The target is a Pvc16 N-terminal domain-containing protein from Pseudonocardiaceae.

Target sequence: MGHVHLALNLVSRALREVLAIGYRADPVVDALVGTKGVVFTDPGETAKDAPGCLSLWLYRVMENGHLRNIPVEEPPGSTTRRQPPLSLDLHYLLTPFTSSTENDQILLSSSMQLLHDNAIVYVQDPVAGTVDEIRVVLGRPEQAELTGIWEALHAPYRLSVTYVVRVVRIDSTRVDDTALVVDVRTIYSSLWPRSGTVPLEISDRHFAPPNGEPAVHERNRGG

Starting minibinder: SGIHNILQYIFDPEEARKYVDKILKEDPKLKDEIIRFLEWVKKNNGPVVAKLAQELIDYVKSL

Modelled complex:
């Protein structure tokens, strides 16, 4: 479990894959990113070898103290007590680098739409064997935070947005209950992230109940 | 076999198909369980991952 750098890289790579695959579905947007696609370098360094990419820069990592303090007792159906799951809030700065201001806006708009539509991603860490739930929300930084980021970069301000990414690591091999794989959302449904500020930007898409209603196709395979 | 391990390959369709082939070679009875898991993946992710999951479902059904 102690490979924190693997967990962070896993999240960044998952976001890059969602964006890259999404861009390829739109020839206009795909043409804007070229072969570089999504890069993880800060926008100051990215500018030195642009255009043709989106900078997806992880600039802040925080432990989510609210989930850390939640009692070990878990949702109904669990007969065991478990350690609180590791939960991180990751802050990304997204900065488009194209050949024009208009194309910057197009690329950034596409990136925001993709993250809005793909706000929840489940991935498995190939080293640790754990499942990570990645939940993506458009950030609302205070003006001072945004200004401070660009001042620290010592780079000219560029059109950008921030995202807050909540990561919950679910250790499916550690729990004593009998539903290891059937519903990896056991911890998730009881610990749906509490925004300390304004959750409205995600309420319509992200607060839909995560009901496991089976698709019609599942019944056809019963036989 | 670890059906949930399909998630580590979800963004790489060729590797995901290889892993499914491996599972089914070891235990062909898992076909329906793999499909149920992938339906869960499709339902609980956004359209990018859902499309990848559906393509893998179609592959499994073709076997």
């Amino acid at each position: 479990m102690g490979h924190v750098h693997l967990a962070l890289n896993l999240v960044s790579r998952a976001l890059r894959e969602v964006l890259a695959i999404g861009y390829r579905a739109d020839p206009v947007v795909d043409a804007l990113v070229g072969t570089k696609g999504v890069v993880f370098t800060d926008p100051g360094e990215t500018a030195k070898d642009a255009p043709g990419c989106l900078s997806l820069w992880l600039y802040r990592v925080m432990e989510n103290g609210h989930l850390r303090n939640i009692p070990v007792e878990e949702p109904p159906g669990s007969t065991t007590r478990r350690q609180p799951p590791l939960s991180l809030d990751l802050h990304y700065l997204l900065t488009p680098f194209t050949s024009s201001t208009e194309n910057d806006q197009i690329l950034l708009s596409s990136s925001m739409q993709l993250l809005h539509d793909n706000a929840i991603v489940y991935v498995q860490d190939p080293v640790a064997g754990t499942v990570d739930e990645i939940r993506v929300v458009l950030g609302r930084p205070e003006q001072a935070e945004l200004t401070g980021i660009w001042e620290a970069l010592h780079a000219p301000y560029r059109l950008s947005v921030t995202y807050v990414v909540r990561v919950v690591r679910i250790d499916s091999t550690r729990v004593d209950d009998t539903a290891l794989v059937v519903d990896v959302r056991t911890i998730y449904s009881s610990l749906w992230p509490r925004s300390g500020t304004v959750p409205l930007e995600i309420s319509d898409r992200h607060f839909a109940p995560p009901n496991g209603e089976p698709a019609v196709h599942e019944r056809n395979r019963g036989g | 076999s670890g059906i949930h391990n399909i998630l580590q390959y979800i963004f790489d369709p060729e590797e995901a198909r290889k892993y499914v082939d491996k599972i089914l070679k070891e235990d062909p009875k898992l076909k329906d369980e793999i499909i149920r898991f992938l339906e869960w993946v499709k339902k609980n992710n956004g359209p990018v991952v859902a499309k990848l999951a559906q393509e893998l479902i179609d592959y499994v059904k073709s076997l």

Every structure and binding effect described here is predicted by computation, and none has been measured.

What does Gln8→Met + Trp40→Phe do to the starting binder? Predicted affinity falls sharply, so the start remains the incumbent, the best design so far. Gln8, in helix 1, lies against target Gln124 and Pro126, and Trp40, in helix 3, against target Tyr122. The variant cannot be placed reliably. Both changes remove hydrogen-bonding groups, and either could be responsible.

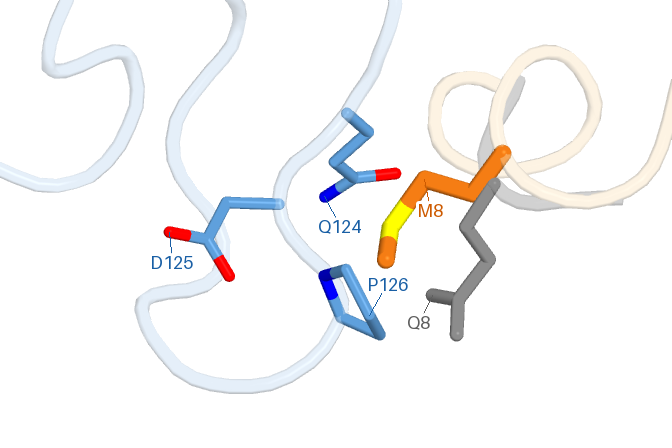
Gln8→Met on the earlier pose, with the old side chain gray, the new one orange, and target Gln124, Asp125 and Pro126 blue. These views use one predicted model apiece and draw its polar contacts as dashes; the text counts only contacts that most of the models share.

How does Phe11→Leu + Glu39→Ile fare? It is inferior by the score. Loop residue Phe11 rests on target helix residues Ala14, Glu17 and Val18, whereas Leu11 meets target Leu8 in a different pose. Position 39 makes no lasting contact either way, making the lost ring the likelier cause.

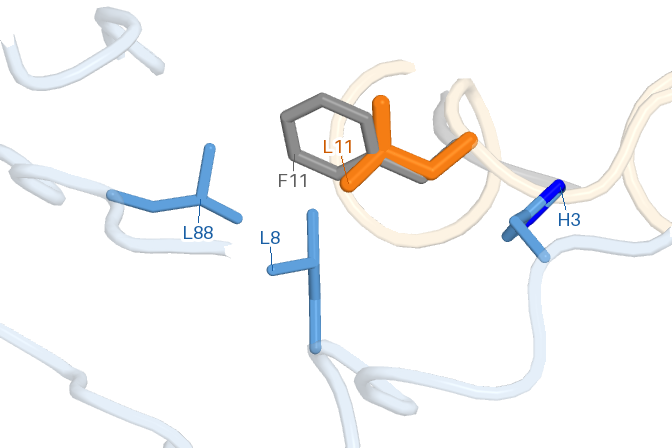
Phe11→Leu in the new pose, with target His3, Leu8 and Leu88.

What follows from Phe11→Ile + Asn45→Leu? Predicted affinity decreases greatly, and no dependable pose emerges. Besides removing the ring, this round removes the loop amide that hydrogen-bonds to the backbone of target Tyr122. The two losses cannot be separated.

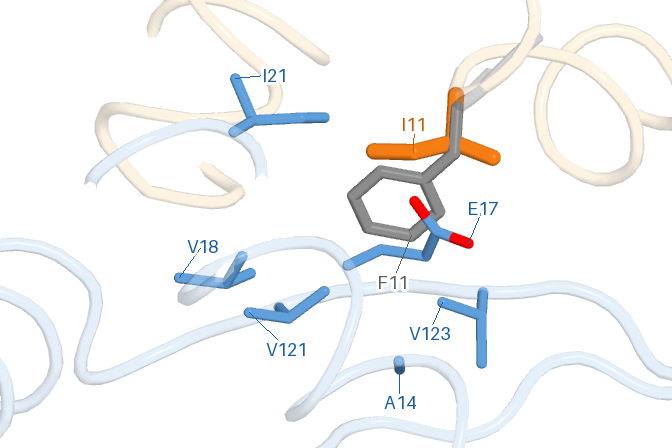
Phe11→Ile on the earlier pose, with target Ala14, Glu17, Val18 and Ile21.

Does Glu39→Gly matter? Predicted affinity is about the same, and the incumbent stays. The pose shifts, but neither residue at this helix 3 position holds on to the target.

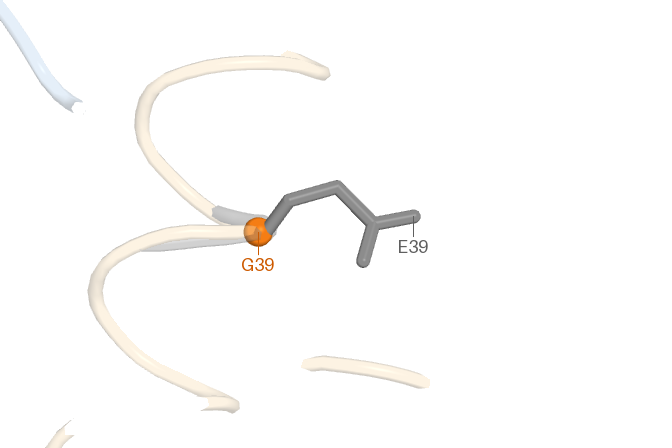
Glu39→Gly, with no target residue close enough to draw.

What is the effect of Phe11→Leu + Ile35→Leu? The pair is predicted to diminish binding severely. Ile35, in helix 3, has no regular target partner, and the variant's placement is uncertain. Every replacement of Phe11 has accompanied a loss, suggesting that its broad ring suits the target helix, though none was tried alone.

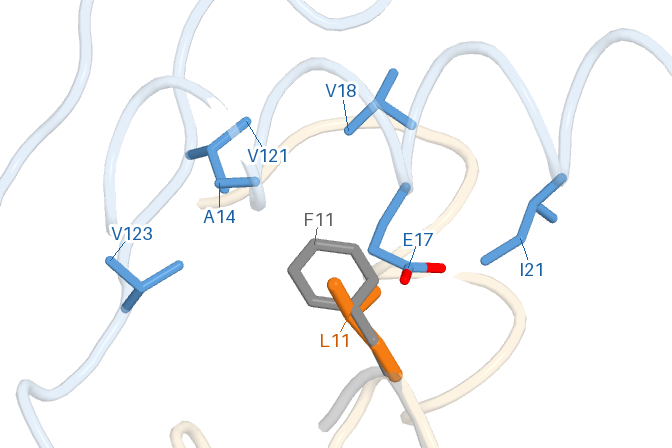
Phe11→Leu on the earlier pose, with target Ala14, Glu17, Val18 and Ile21.

Where does Asp32→Glu leave the design? It is level by the score and is not kept. This helix 3 side chain lengthens but retains its charge and, despite a shifted pose, still forms no persistent contact.

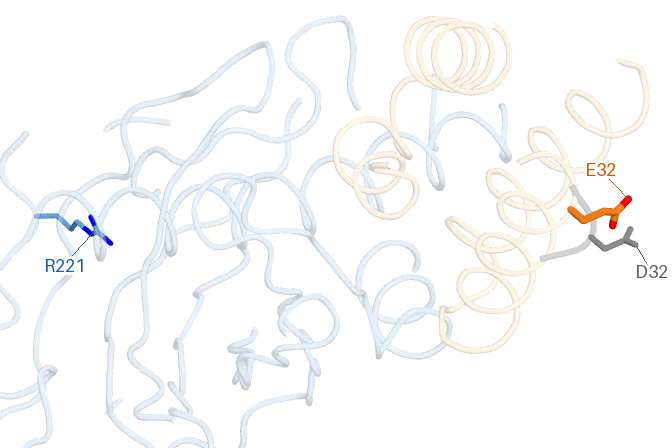
Asp32→Glu, with target Arg221.

What happens with Leu7→Phe? Predicted affinity falls steeply. Leu7, in helix 1, nestles against target Val131, while the variant finds no trustworthy pose. Both side chains are hydrophobic, so the larger, rigid ring probably fits poorly against the target's strands.

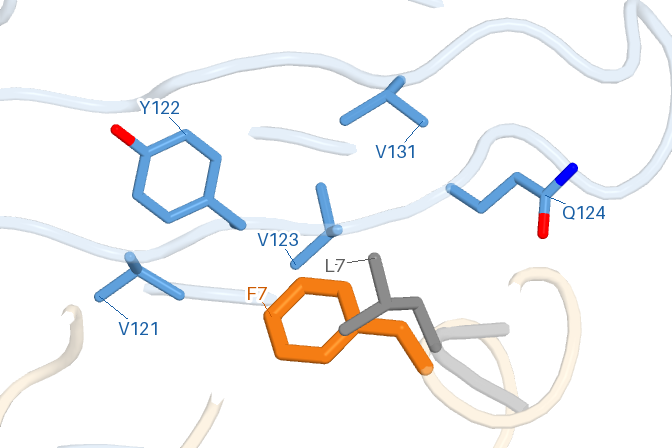
Leu7→Phe on the earlier pose, with target Tyr122, Gln124 and Val131.

How does Glu39→Ala + Val49→Ala compare? It is far inferior by the score, with no reliable placement. Val49, in helix 4, only grazes target Asn118, so contacts explain little. Since position 39 tolerates glycine, suspicion falls on losing Val49, which may support the binder's fold.

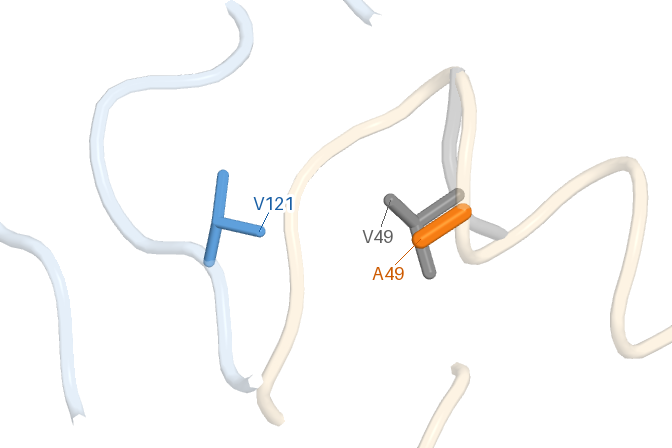
Val49→Ala on the earlier pose, with target Val121.

What does Leu7→Val bring? Predicted affinity decreases. The binder docks differently, with Val7 against target Leu58 instead of Val131. With both larger and smaller replacements losing, this position seems to need leucine's shape as well as its hydrophobicity.

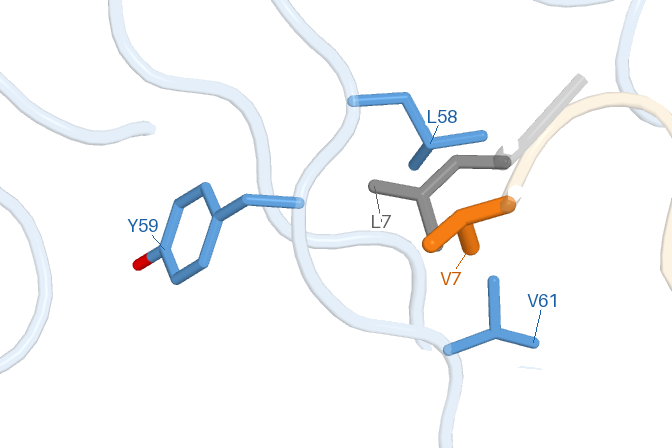
Leu7→Val in the new pose, with target Leu58, Tyr59 and Val61.

What comes of His4→Arg? It is predicted to boost binding and becomes the incumbent. His4, in helix 1, brushes target Gln124 and Ser172. In a different pose, Arg4 brushes target Gln124, Gly129, Thr130 and Val131. Its longer reach may help, although such light contacts hardly explain the gain.

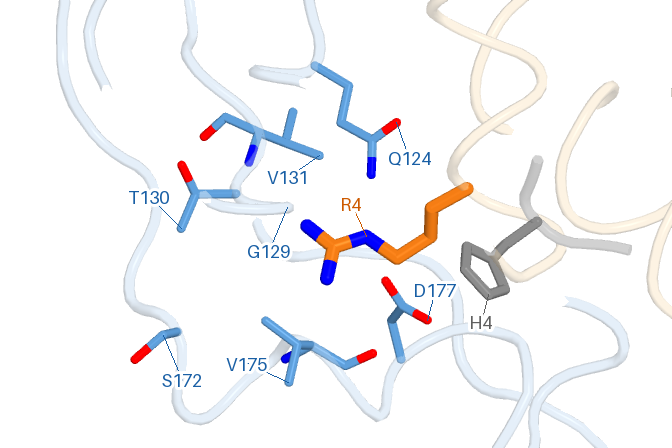
His4→Arg, with target Gln124, Gly129, Thr130, Val131 and Ser172.

How does this incumbent respond to Gly2→Phe + Trp40→Tyr? Predicted affinity falls heavily, leaving the pose unresolved. Loop residue Gly2 has no stable contact, whereas Trp40 lies on target Tyr122. Both rounds that shrink Trp40 lose badly, hinting that its large ring matters, but each includes another change.

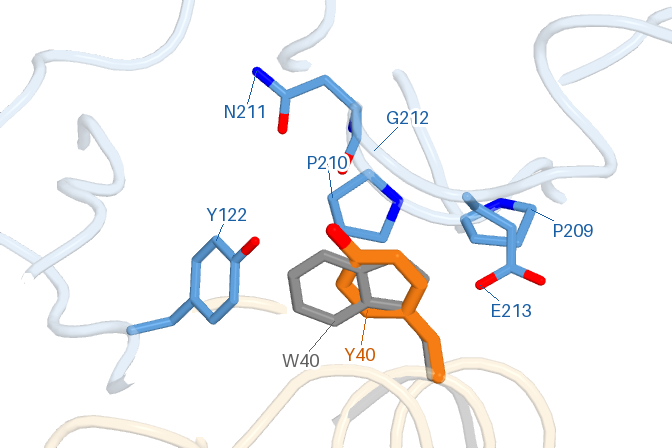
Trp40→Tyr on the earlier pose, with target Tyr122 and Pro209 through Glu213.

Does Arg4→Lys make a difference? Predicted affinity holds roughly steady, and Arg4 stays. Lysine trades arginine's light contacts for a salt bridge to target Asp171 in another pose. Either long, positive side chain appears acceptable.

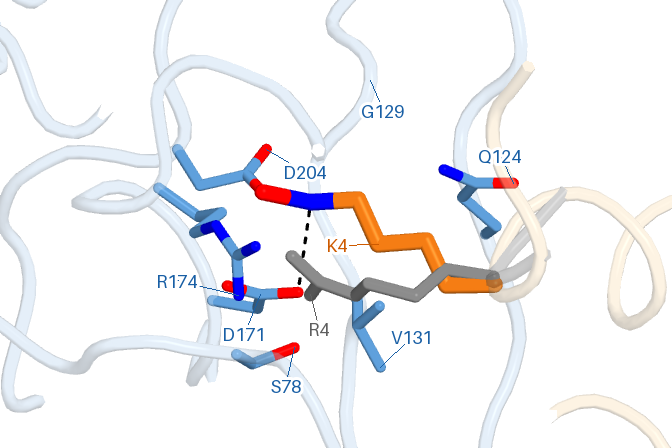
Arg4→Lys in the new pose, with target Gln124, Gly129, Val131 and Asp171.

What about Leu30→Phe + Lys43→Arg? The pair is comparable by the score and is set aside. The pose shifts, but neither helix 3 position engages the target consistently, before or after.

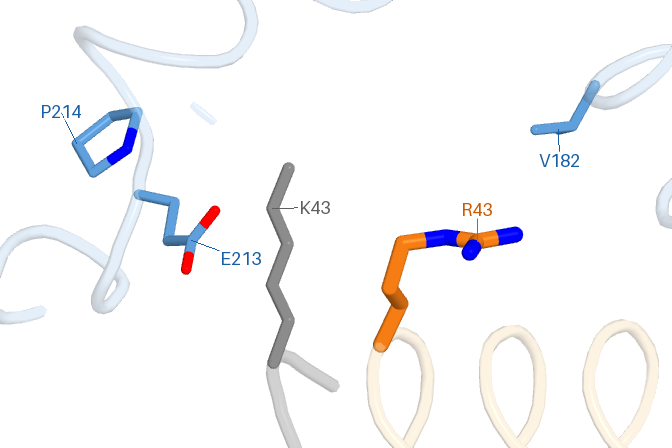
Lys43→Arg, with target Val182, Glu213 and Pro214.

How does Asp27→Asn + Glu33→Asp turn out? Predicted binding is essentially unchanged, so neither is retained. Loop position 27 stays off the interface. In helix 3, position 33 loses a glancing contact with target Phe207 as the pose shifts, apparently at little cost.

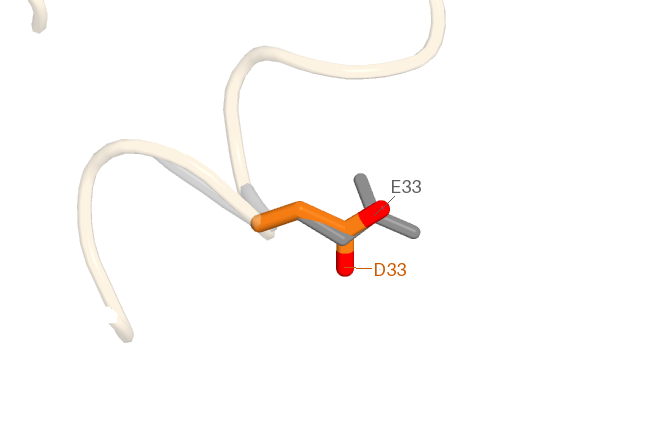
Glu33→Asp, with no target residue near enough to show.

What results from Gly46→Tyr + Val48→Gly? Predicted affinity is similar, and the incumbent stands. Val48, in helix 4, sits against target Val18, Ile21 and Asn118, and its backbone hydrogen-bonds to that asparagine. Gly48 keeps none of this. Loop residue Gly46 only skims target Asp117, Asn118 and Ile120, but in a different pose Tyr46 lies against target Val61, Met62, Glu63 and Leu88, with a backbone-to-backbone hydrogen bond to Val61. These contacts may offset the loss, so the tie does not show that Val48 is dispensable.

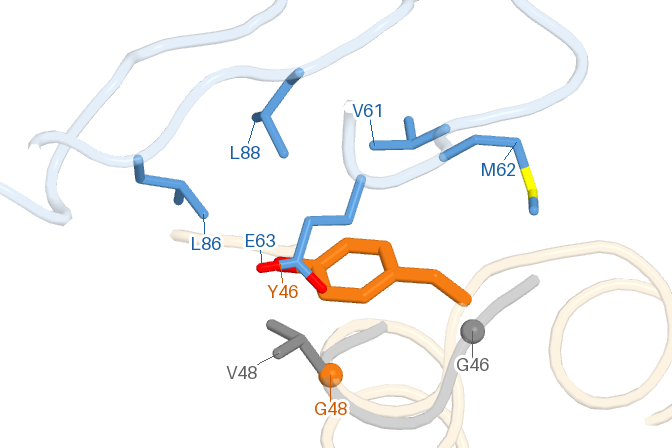
Gly46→Tyr + Val48→Gly in the new pose, with target Val61, Met62, Glu63 and Leu88.

Does Ile23→Leu alter anything? The variant is about equal by the score and is not adopted. It docks differently, yet neither of these similar hydrophobic residues in helix 2 maintains a target contact.

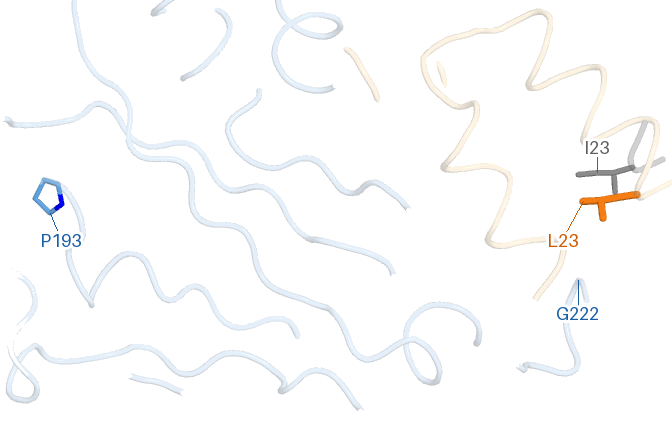
Ile23→Leu, with target Pro193 and Gly222.

How does Val41→Ile + Asn45→Ser perform? Predicted affinity rises, and both changes join Arg4 in the incumbent. Val41, in helix 3, has no lasting contact, but isoleucine, one carbon larger, reaches target Tyr122. Ser45 gives up asparagine's hydrogen bond to that residue's backbone and only grazes target Ile120 and Tyr122. As the pose shifts, binder Leu7 also meets the tyrosine. Closer hydrophobic packing plausibly outweighs the lost bond, though neither change is tested alone.

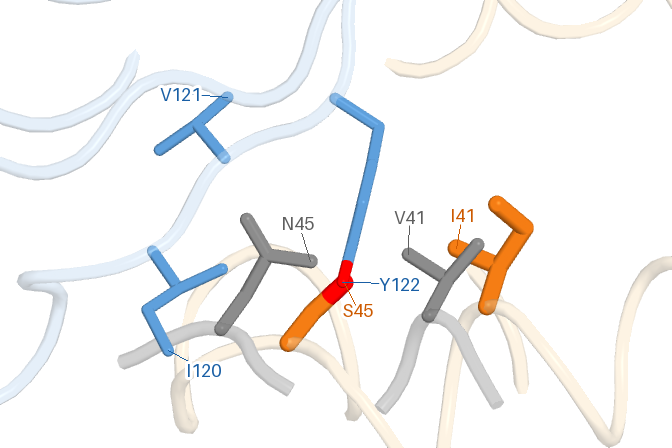
Val41→Ile + Asn45→Ser, with target Ile120, Val121 and Tyr122.

What does Glu33→Arg do? It is predicted to diminish binding and is dropped. Neither side chain contacts the target consistently here, but the pose shifts and binder Ile41 parts from target Tyr122. The charge reversal may therefore act indirectly, whereas the earlier aspartate preserves the charge.

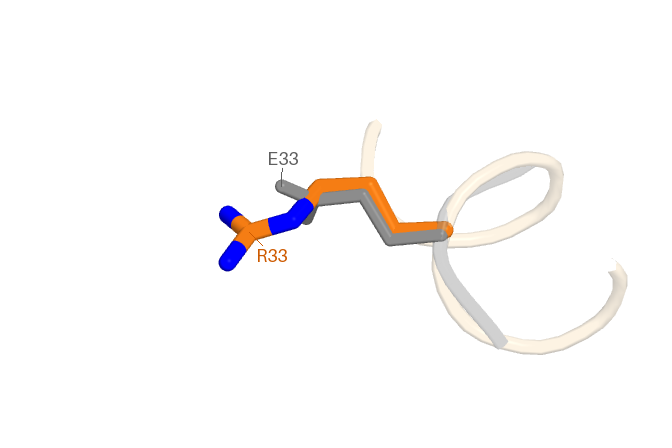
Glu33→Arg, with no target residue within drawing range.

The best design carries His4→Arg + Val41→Ile + Asn45→Ser. It is far superior to the start by the score, and its interface is predicted with confidence.

Final sequence: SGIRNILQYIFDPEEARKYVDKILKEDPKLKDEIIRFLEWIKKNSGPVVAKLAQELIDYVKSL

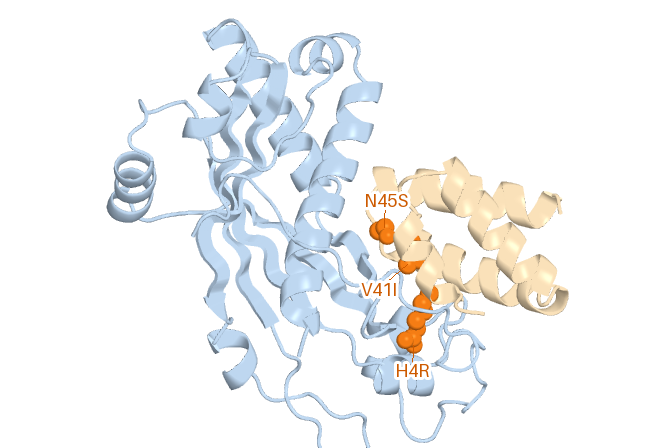
The final complex, with the target pale blue, the binder pale orange and the changed side chains as orange spheres.

For this target, the predictions favor hydrophobic packing around its strand residue Tyr122, supplied by binder Leu7, Trp40 and Ile41, with Asn44 alongside and a small serine accepted at 45. On the target helix spanning Ala14 to Ile21, they favor aromatic Phe11 with Val48 beside it. Binder Pro47 and Val48 also cover target Asn118, while Phe37 and Trp40 meet target Leu180 and Val184, respectively. The amides of binder Asn5 and Gln8 provide hydrogen bonds to target Gln124. Position 4 does best with a long, positive side chain, and in the final model Arg4 rests on target Val131 and Val175.

The predictions argue against resizing binder Leu7 or putting arginine at 33. Less certainly, because those changes come in pairs, they also disfavor removing the Phe11 ring, replacing Gln8, or shrinking Trp40 or Val49. Conservative changes at positions that stay off the interface offer no predicted gain.